The target is nitrous oxide reductase from Flavobacteriaceae, possibly just one domain of it.

Target sequence: MKNRIVIFIAVLFLSCTPKPEKIEYGLDTCHYCKMNIVEKVHASEAVTKKGRVYKYDAIECMISDSNEVSPEKVALYLVMDLELPGDFIDARQATYLISEAIPSPMNAFLSAFKNKTDALEAAREHKGEVFSWEEIRNKKLLE

Starting minibinder sequence: DEEIYRKYEEYKKIYRKLFILIKKGLASKKTKELADFYREQADILKLALGKNPPNKIFRKKFGIQ

Computed backbone of the complex, before any changes:
Amino acid sequence: MKNRIVIFIAVLFLSCTPKPEKIEYGLDTCHYCKMNIVEKVHASEAVTKKGRVYKYDAIECMISDSNEVSPEKVALYLVMDLELPGDFIDARQATYLISEAIPSPMNAFLSAFKNKTDALEAAREHKGEVFSWEEIRNKKLLE
Amino acid sequence: DEEIYRKYEEYKKIYRKLFILIKKGLASKKTKELADFYREQADILKLALGKNPPNKIFRKKFGIQ
Repeated sequence: MKNRIVIFIAVLFLSCTPKPEKIEYGLDTCHYCKMNIVEKVHASEAVTKKGRVYKYDAIECMISDSNEVSPEKVALYLVMDLELPGDFIDARQATYLISEAIPSPMNAFLSAFKNKTDALEAAREHKGEVFSWEEIRNKKLLE
Repeated sequence: DEEIYRKYEEYKKIYRKLFILIKKGLASKKTKELADFYREQADILKLALGKNPPNKIFRKKFGIQ
């Protein structure tokens, strides 16, 4: 009879997982540019491996802040799908659009999409250029 | 309402320029005070626009700018 229960230990490990926070639109401020976070479609978060949550009003703010601090300490980068904003999506898996037809809060004209096909359609409709996470994170967006 | 959006975009552009100077360490005390003013004004206008996501504002080619 060696079926000792170790299941409760696994539950304790789940409580240590880094996770996002809900943004209070109109009340929370961007960690980087200090403006109020109002535009749901452009909101973003970075969550450290220790569980600290940084909230941003724009994707360009999140990327610019991550380039100034220790990005190796970040567990999650999170953005909103411009097509259907709701729960945060993984920024590393999203497709990005820069289009002057879609202003963003700090004027990088940067938006994110869950589905690449939505980003390509928006790029055709609004005249823009599409980027992967690796491409967009290496751009200097606030100069 | 188009006037509110146009002012928001104007104040946001001004704030962005002042903010970049601050981040580069090139801002005087007066520049920092102006940055605070334009950020606060832009935030007031942004809250008024907060019920209209950018996609609705930009259904037209470039909105009201």

All structures and binding effects here are computed, not measured, and could be mistaken.

## Mutant 1: positions 15 and 55

What is your call on Y15D/N55R in the binder: keep, cut, or indifferent? Cut; predicted binding worsens sharply. In helix 1, Y15 hydrogen-bonds to the backbone of target C33 and rests against target M35 and M106, while loop residue N55 has no stable contact. The mutant cannot be placed reliably on the target. A short, charged aspartate probably suits those methionines poorly. The starting design remains the current lead.

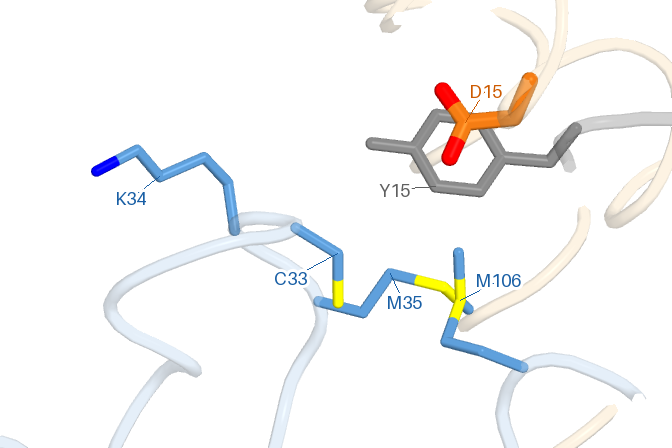
Y15D beside target C33, M35 and M106, with the old side chain gray, the new one orange and target residues blue. Here and below, any dashes link polar atoms that lie close in one sampled model; the discussion ignores those that don't recur across predictions.

## Mutant 2: positions 58 and 61

Is binding predicted to be tighter or looser after F58I/K61I? Much tighter. Neither original helix 3 residue holds a lasting contact. Now I58 touches target P103, while I61 nestles among target E39, V41, H42, I102 and P103 and forms backbone-to-backbone hydrogen bonds with target K40 and V41. Binder K60 also gains contact with target L82. Aliphatic side chains seem to help seat helix 3 on this partly nonpolar patch. Both replacements enter the current lead.

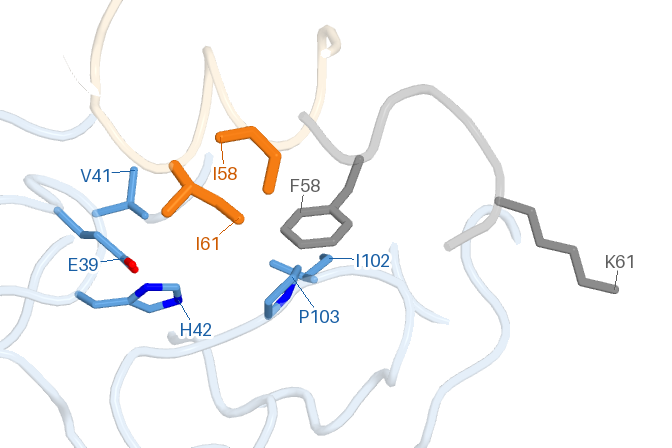
F58I/K61I near target V41, H42, I102 and P103, with the old binder laid onto the new pose.

## Mutant 3: positions 9 and 23

With E9N/K23Y, would you expect a stronger or weaker binder? Far weaker, by prediction. In helix 1, E9 only grazes the target, and N9 makes no lasting contact. K23 lies against target Y32 and forms a salt bridge with target E68. Tyrosine touches both and hydrogen-bonds to E68, but cannot pair with its charge. That may matter, as may the lost bond from binder R16 to the backbone of target L141.

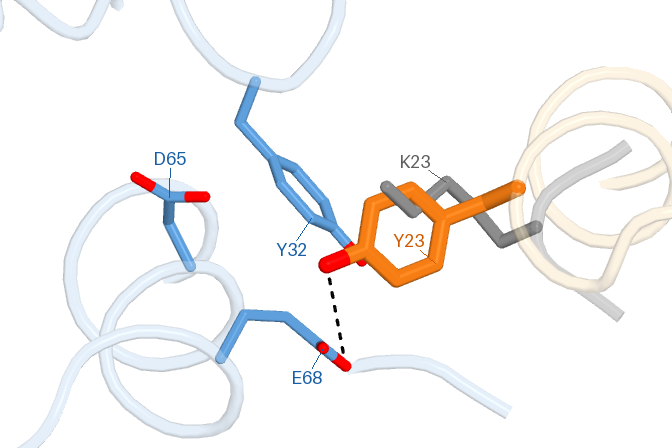
K23Y with target Y32, D65 and E68.

## Mutant 4: positions 39 and 57

Keep, cut, or indifferent on R39W/I57L? Cut; modelled binding falls steeply. In helix 2, R39 lies along target K34 and M35. Tryptophan does too, adding a hydrogen bond to the K34 backbone, while position 57 in helix 3 stays marginal. However, binder D43 loses target M35 and trades its bond to the backbone of target N36 for one to the side chain. The bulky ring may unsettle its neighbor.

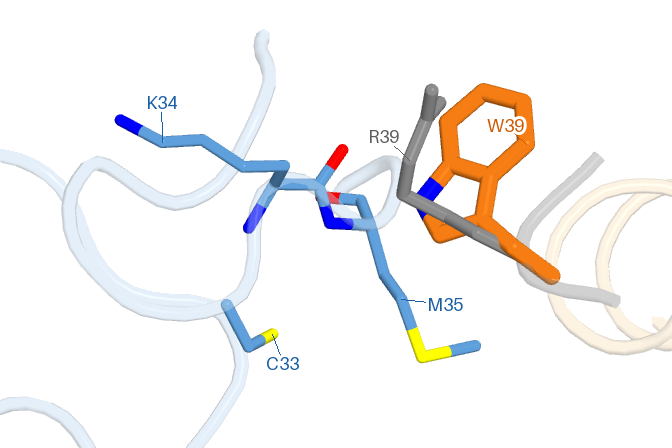
R39W with target C33, K34 and M35.

## Mutant 5: positions 19 and 46

Does F19Y/K46I tighten or loosen predicted binding? It loosens it greatly. F19 in helix 1 sits against target Y32, C33 and M106; tyrosine gains a hydrogen bond to the Y32 backbone but loses M106. In helix 2, K46 bonds to the backbone of target N36 and pairs with target D57. Isoleucine can do neither and retains only the contact with target V38. Either loss could be responsible.

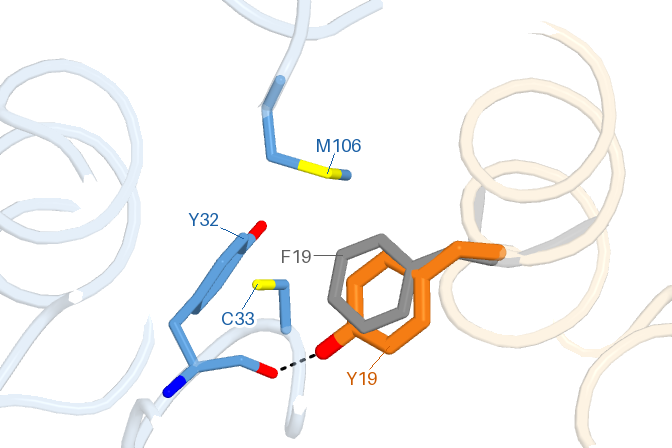
F19Y with target Y32, C33 and M106.

## Mutant 6: positions 12 and 39

Would you call K12R/R39S a stronger or weaker binder? Much weaker, as computed. In helix 1, K12 touches target P105 and hydrogen-bonds to target N107 and the S104 backbone. Arginine exchanges those bonds for one to the P105 backbone. Serine at 39 appears too short to cover target K34 and M35, and merely brushes the latter. Binder K60 also loses a salt bridge with target E83.

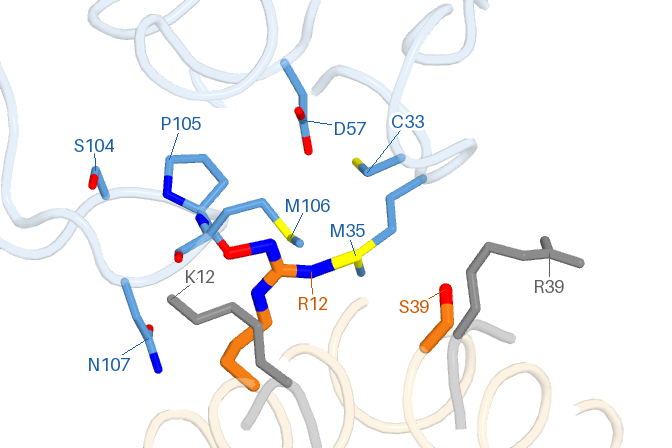
K12R/R39S with target M35, S104, P105 and N107.

## Mutant 7: positions 9 and 62

What is your verdict on E9N/F62L: keep, cut, or indifferent? Cut; predicted binding is far poorer. N9 again gives up a faint contact. In helix 3, F62 spans target V38 and E39, but leucine reaches only E39, and binder I61 loses its backbone bonds to target K40 and V41. The phenyl ring may brace that pairing, although E9N, shared with mutant 3, could also be costly.

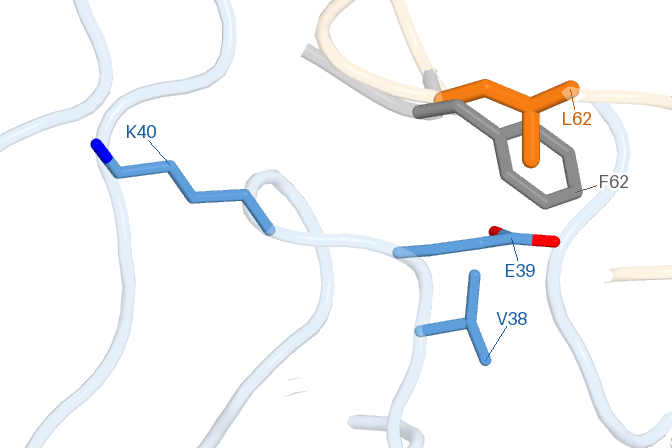
F62L with target V38, E39 and K40.

## Mutant 8: positions 15 and 43

Tighter or looser in the model after Y15K/D43N? Far looser. Lysine at 15 still lies against target M35 and M106 but loses the tyrosine's packing and backbone bond with target C33. In helix 2, asparagine preserves D43's contacts with target M35 and N36 and adds a bond to the N36 side chain. The visible loss is at 15, suggesting that touching the methionines is not enough.

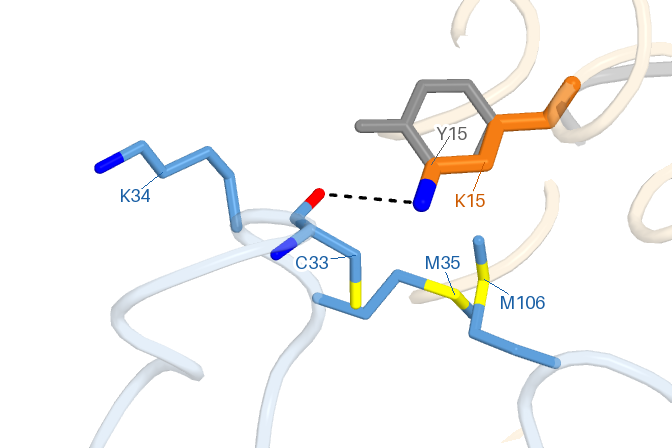
Y15K with target C33, M35 and M106.

## Mutant 9: positions 19 and 43

Should F19E/D43M give a stronger or weaker binder? A far weaker one is predicted, with no dependable bound structure. Glutamate puts a charge where F19 meets the largely nonpolar target Y32, C33 and M106. Methionine removes the polar group from a position that hydrogen-bonds to the backbone of target N36. Both are plausible mismatches.

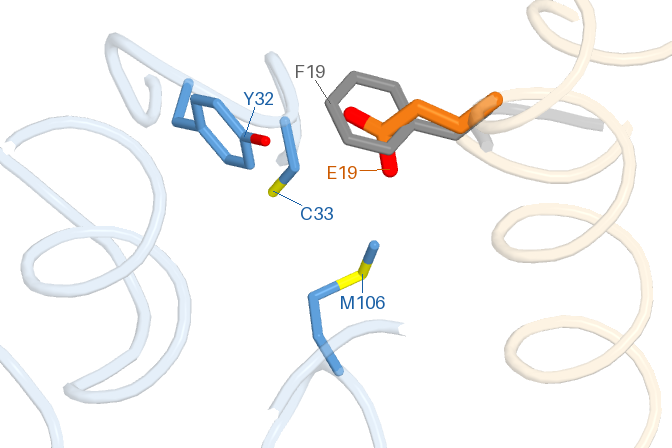
F19E laid onto the earlier design's pose, with target Y32, C33 and M106.

## Mutant 10: positions 19 and 39

Keep F19Y/R39S, cut it, or stay indifferent? Cut; computed binding drops heavily. Y19 again gains the backbone of target Y32 at the expense of target M106, and S39 hardly reaches target M35. Binder R16 and D43 lose their bonds to the backbones of target M106 and N36, respectively. The new hydroxyl bond apparently cannot offset these losses.

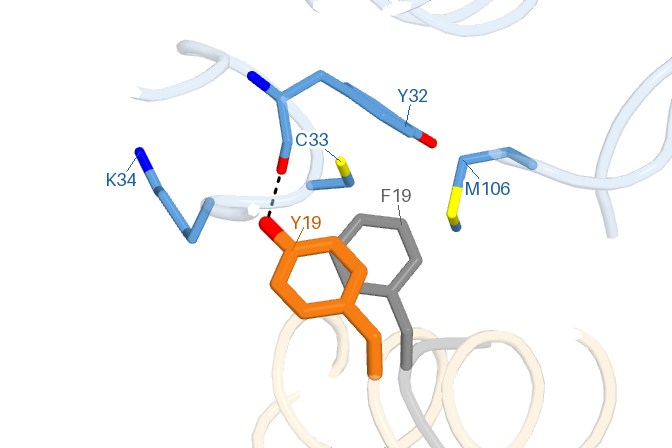
F19Y with target Y32, C33, K34 and M106.

## Mutant 11: positions 12 and 60

Do you expect tighter or looser binding after K12E/K60A? Much looser in the prediction, which finds no reliable placement. Glutamate cannot donate the hydrogen bond that K12 offers the backbone of target S104. In helix 3, alanine lacks both K60's reach to target L82 and its charge for target E83. Both lysines may matter, but their effects cannot be separated.

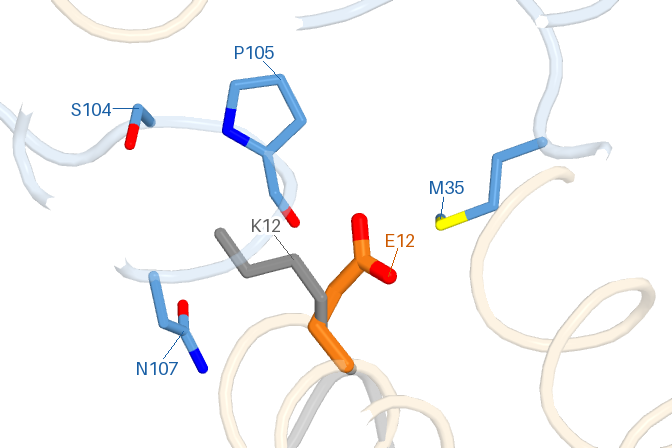
K12E laid onto the earlier design's pose, with target S104, P105 and N107.

## Mutant 12: positions 1 and 61

Is D1E/I61L a stronger or weaker binder? Neither; predicted binding is comparable to before. Position 1, at the binder's tip, has no stable contact either way. Leucine at 61 loses target E39, H42 and I102, yet retains packing on target V41 and P103 and the backbone bonds to K40 and V41. Those may be the contacts that count. The current lead is unchanged.

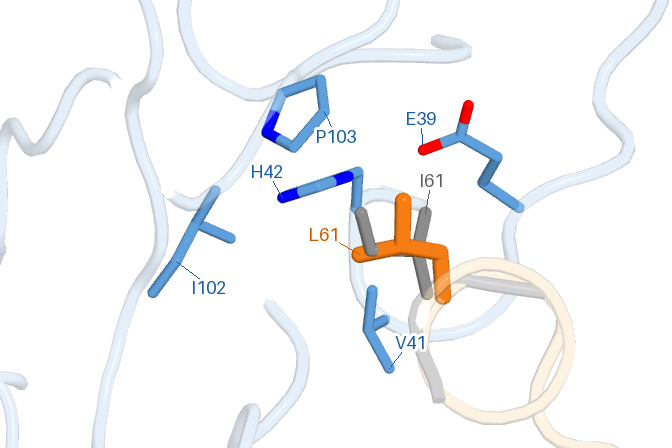
I61L with target E39, V41, H42, I102 and P103.

## Mutant 13: positions 43 and 62

Your call on D43E/F62W: keep, cut, or indifferent? Cut; predicted binding worsens. The longer E43 still bonds to the backbone of target N36 but leaves target M35. W62 gains a hydrogen bond to target E39 and loses target V38. Binder K46 also loses its bond to the N36 backbone. The larger side chains seem to fit less closely.

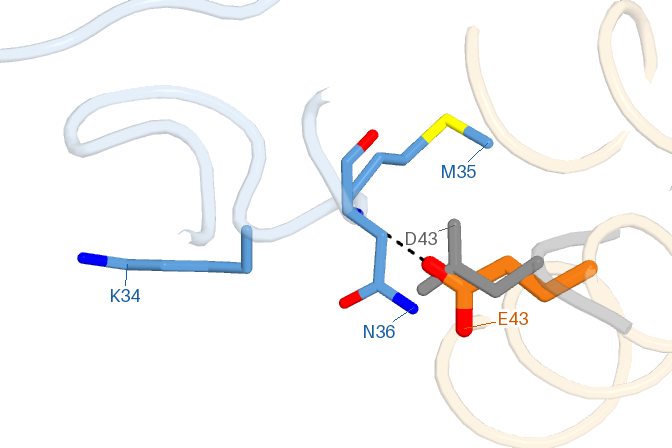
D43E with target K34, M35 and N36.

## Mutant 14: positions 47 and 57

Is modelled binding tighter or looser after L47Y/I57L? Tighter. In helix 2, L47 only skims target G26, N36 and V38, and tyrosine has no lasting contact. Position 57 stays in faint touch with target A101 and P103. Binder K46 even loses its salt bridge to target D57, and binder I61 loses target I102, so the contacts do not explain the gain. Both replacements join the current lead.

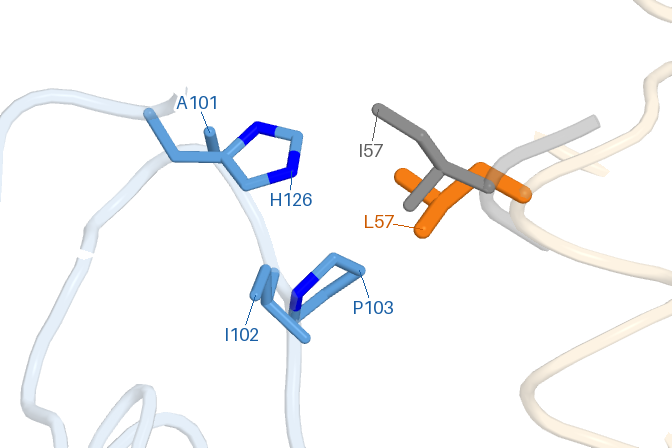
I57L with target A101, I102, P103 and H126.

## Mutant 15: positions 20 and 43

Would I20F/D43N make the binder stronger or weaker? Weaker, the prediction says. In helix 1, phenylalanine touches target L142 and E143 just as isoleucine does. N43 retains target N36 but loses M35. Binder K46 regains target D57, while binder R16 loses its bond to the backbone of target L141, perhaps because the nearby ring is crowding it.

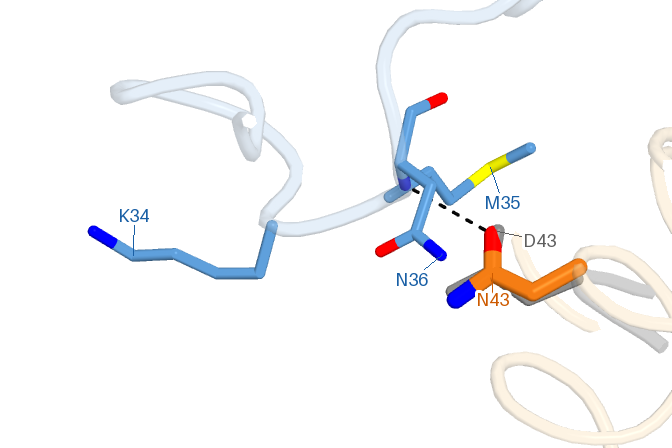
D43N with target K34, M35 and N36.

## Mutant 16: positions 12 and 39

Keep, cut, or indifferent for K12R/R39Y? Cut; predicted binding is much worse. R12 again swaps the backbone of target S104 for that of P105, here adding target M35 and a salt bridge with target D57. Y39 leaves target K34 and bonds to the backbone of target N36, which binder D43 and K46 both release. The new bonds may simply displace better ones.

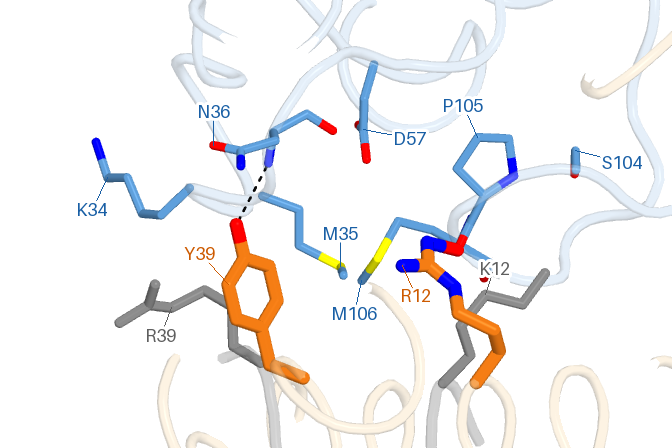
K12R/R39Y with target M35, N36, D57, S104 and P105.

## Mutant 17: positions 15 and 46

Does the model bind more tightly or loosely with Y15M/K46S? Far more loosely, and no trustworthy complex emerges. Methionine is nonpolar enough for target M35 and M106 but has no hydroxyl for the backbone of target C33. Serine is probably too short to replace K46 at target N36 and V38.

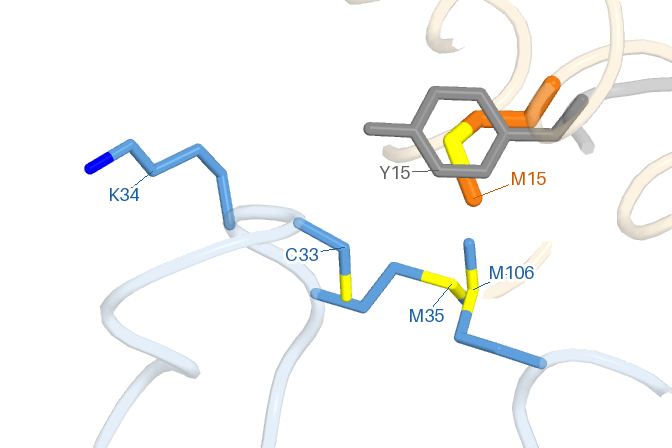
Y15M with target C33, M35 and M106.

## Mutant 18: positions 39 and 62

Stronger or weaker with R39M/F62Y? Weaker, as predicted by the model. M39 still lies along target K34 and M35, and Y62 still covers target V38 and E39. The mutant loses a positive charge and gains a hydroxyl, but its contacts do not account for the decline.

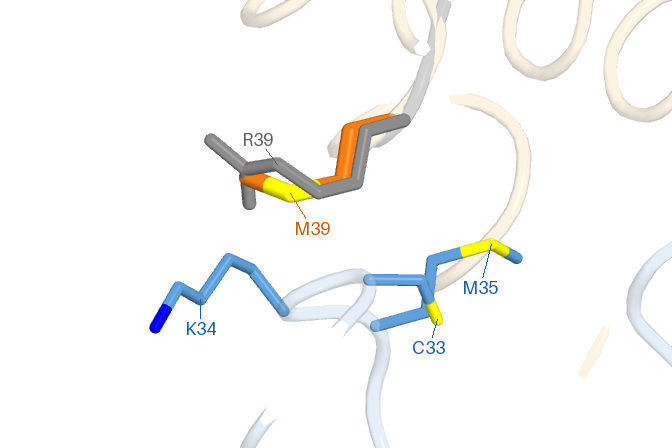
R39M with target C33, K34 and M35.

## What this target wants

The best design is mutant 14, carrying L47Y/I57L/F58I/K61I. It is predicted to bind far better than the start, with a confidently modelled interface.

Final sequence: DEEIYRKYEEYKKIYRKLFILIKKGLASKKTKELADFYREQADILKYALGKNPPNKLIRKIFGIQ

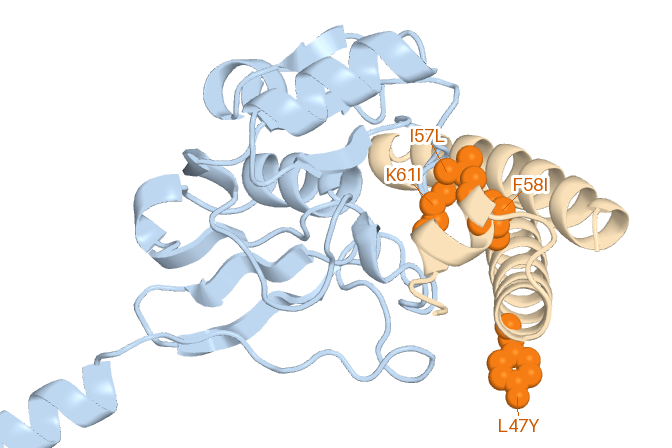
The final complex, with the target pale blue, the binder pale orange and side chains that differ from the start as orange spheres.

In binder helix 1, the predictions favor aromatic residues on the patch around target M106: Y15, whose hydroxyl reaches the C33 backbone, and F19. Around them, K12 and R16 bond to the target backbone, I20 covers target L142, and Y8, K23 and K24 meet target E39, E68 and E143, respectively.

In helix 2, they favor the long R39 along target K34 and M35, with the short D43 and the long K46 bonding to the backbone of target N36. In helix 3, they favor isoleucine or leucine at 61 against target V41 and P103, flanked by K60 for target E83 and F62 for target V38.

Because replacements come in pairs, individual preferences remain inferences. The predictions argue against charges at 15 or 19, shortened lysines, and substitutions at 39. They also argue against gaining a hydrogen bond at the cost of existing packing or bonds to the target backbone.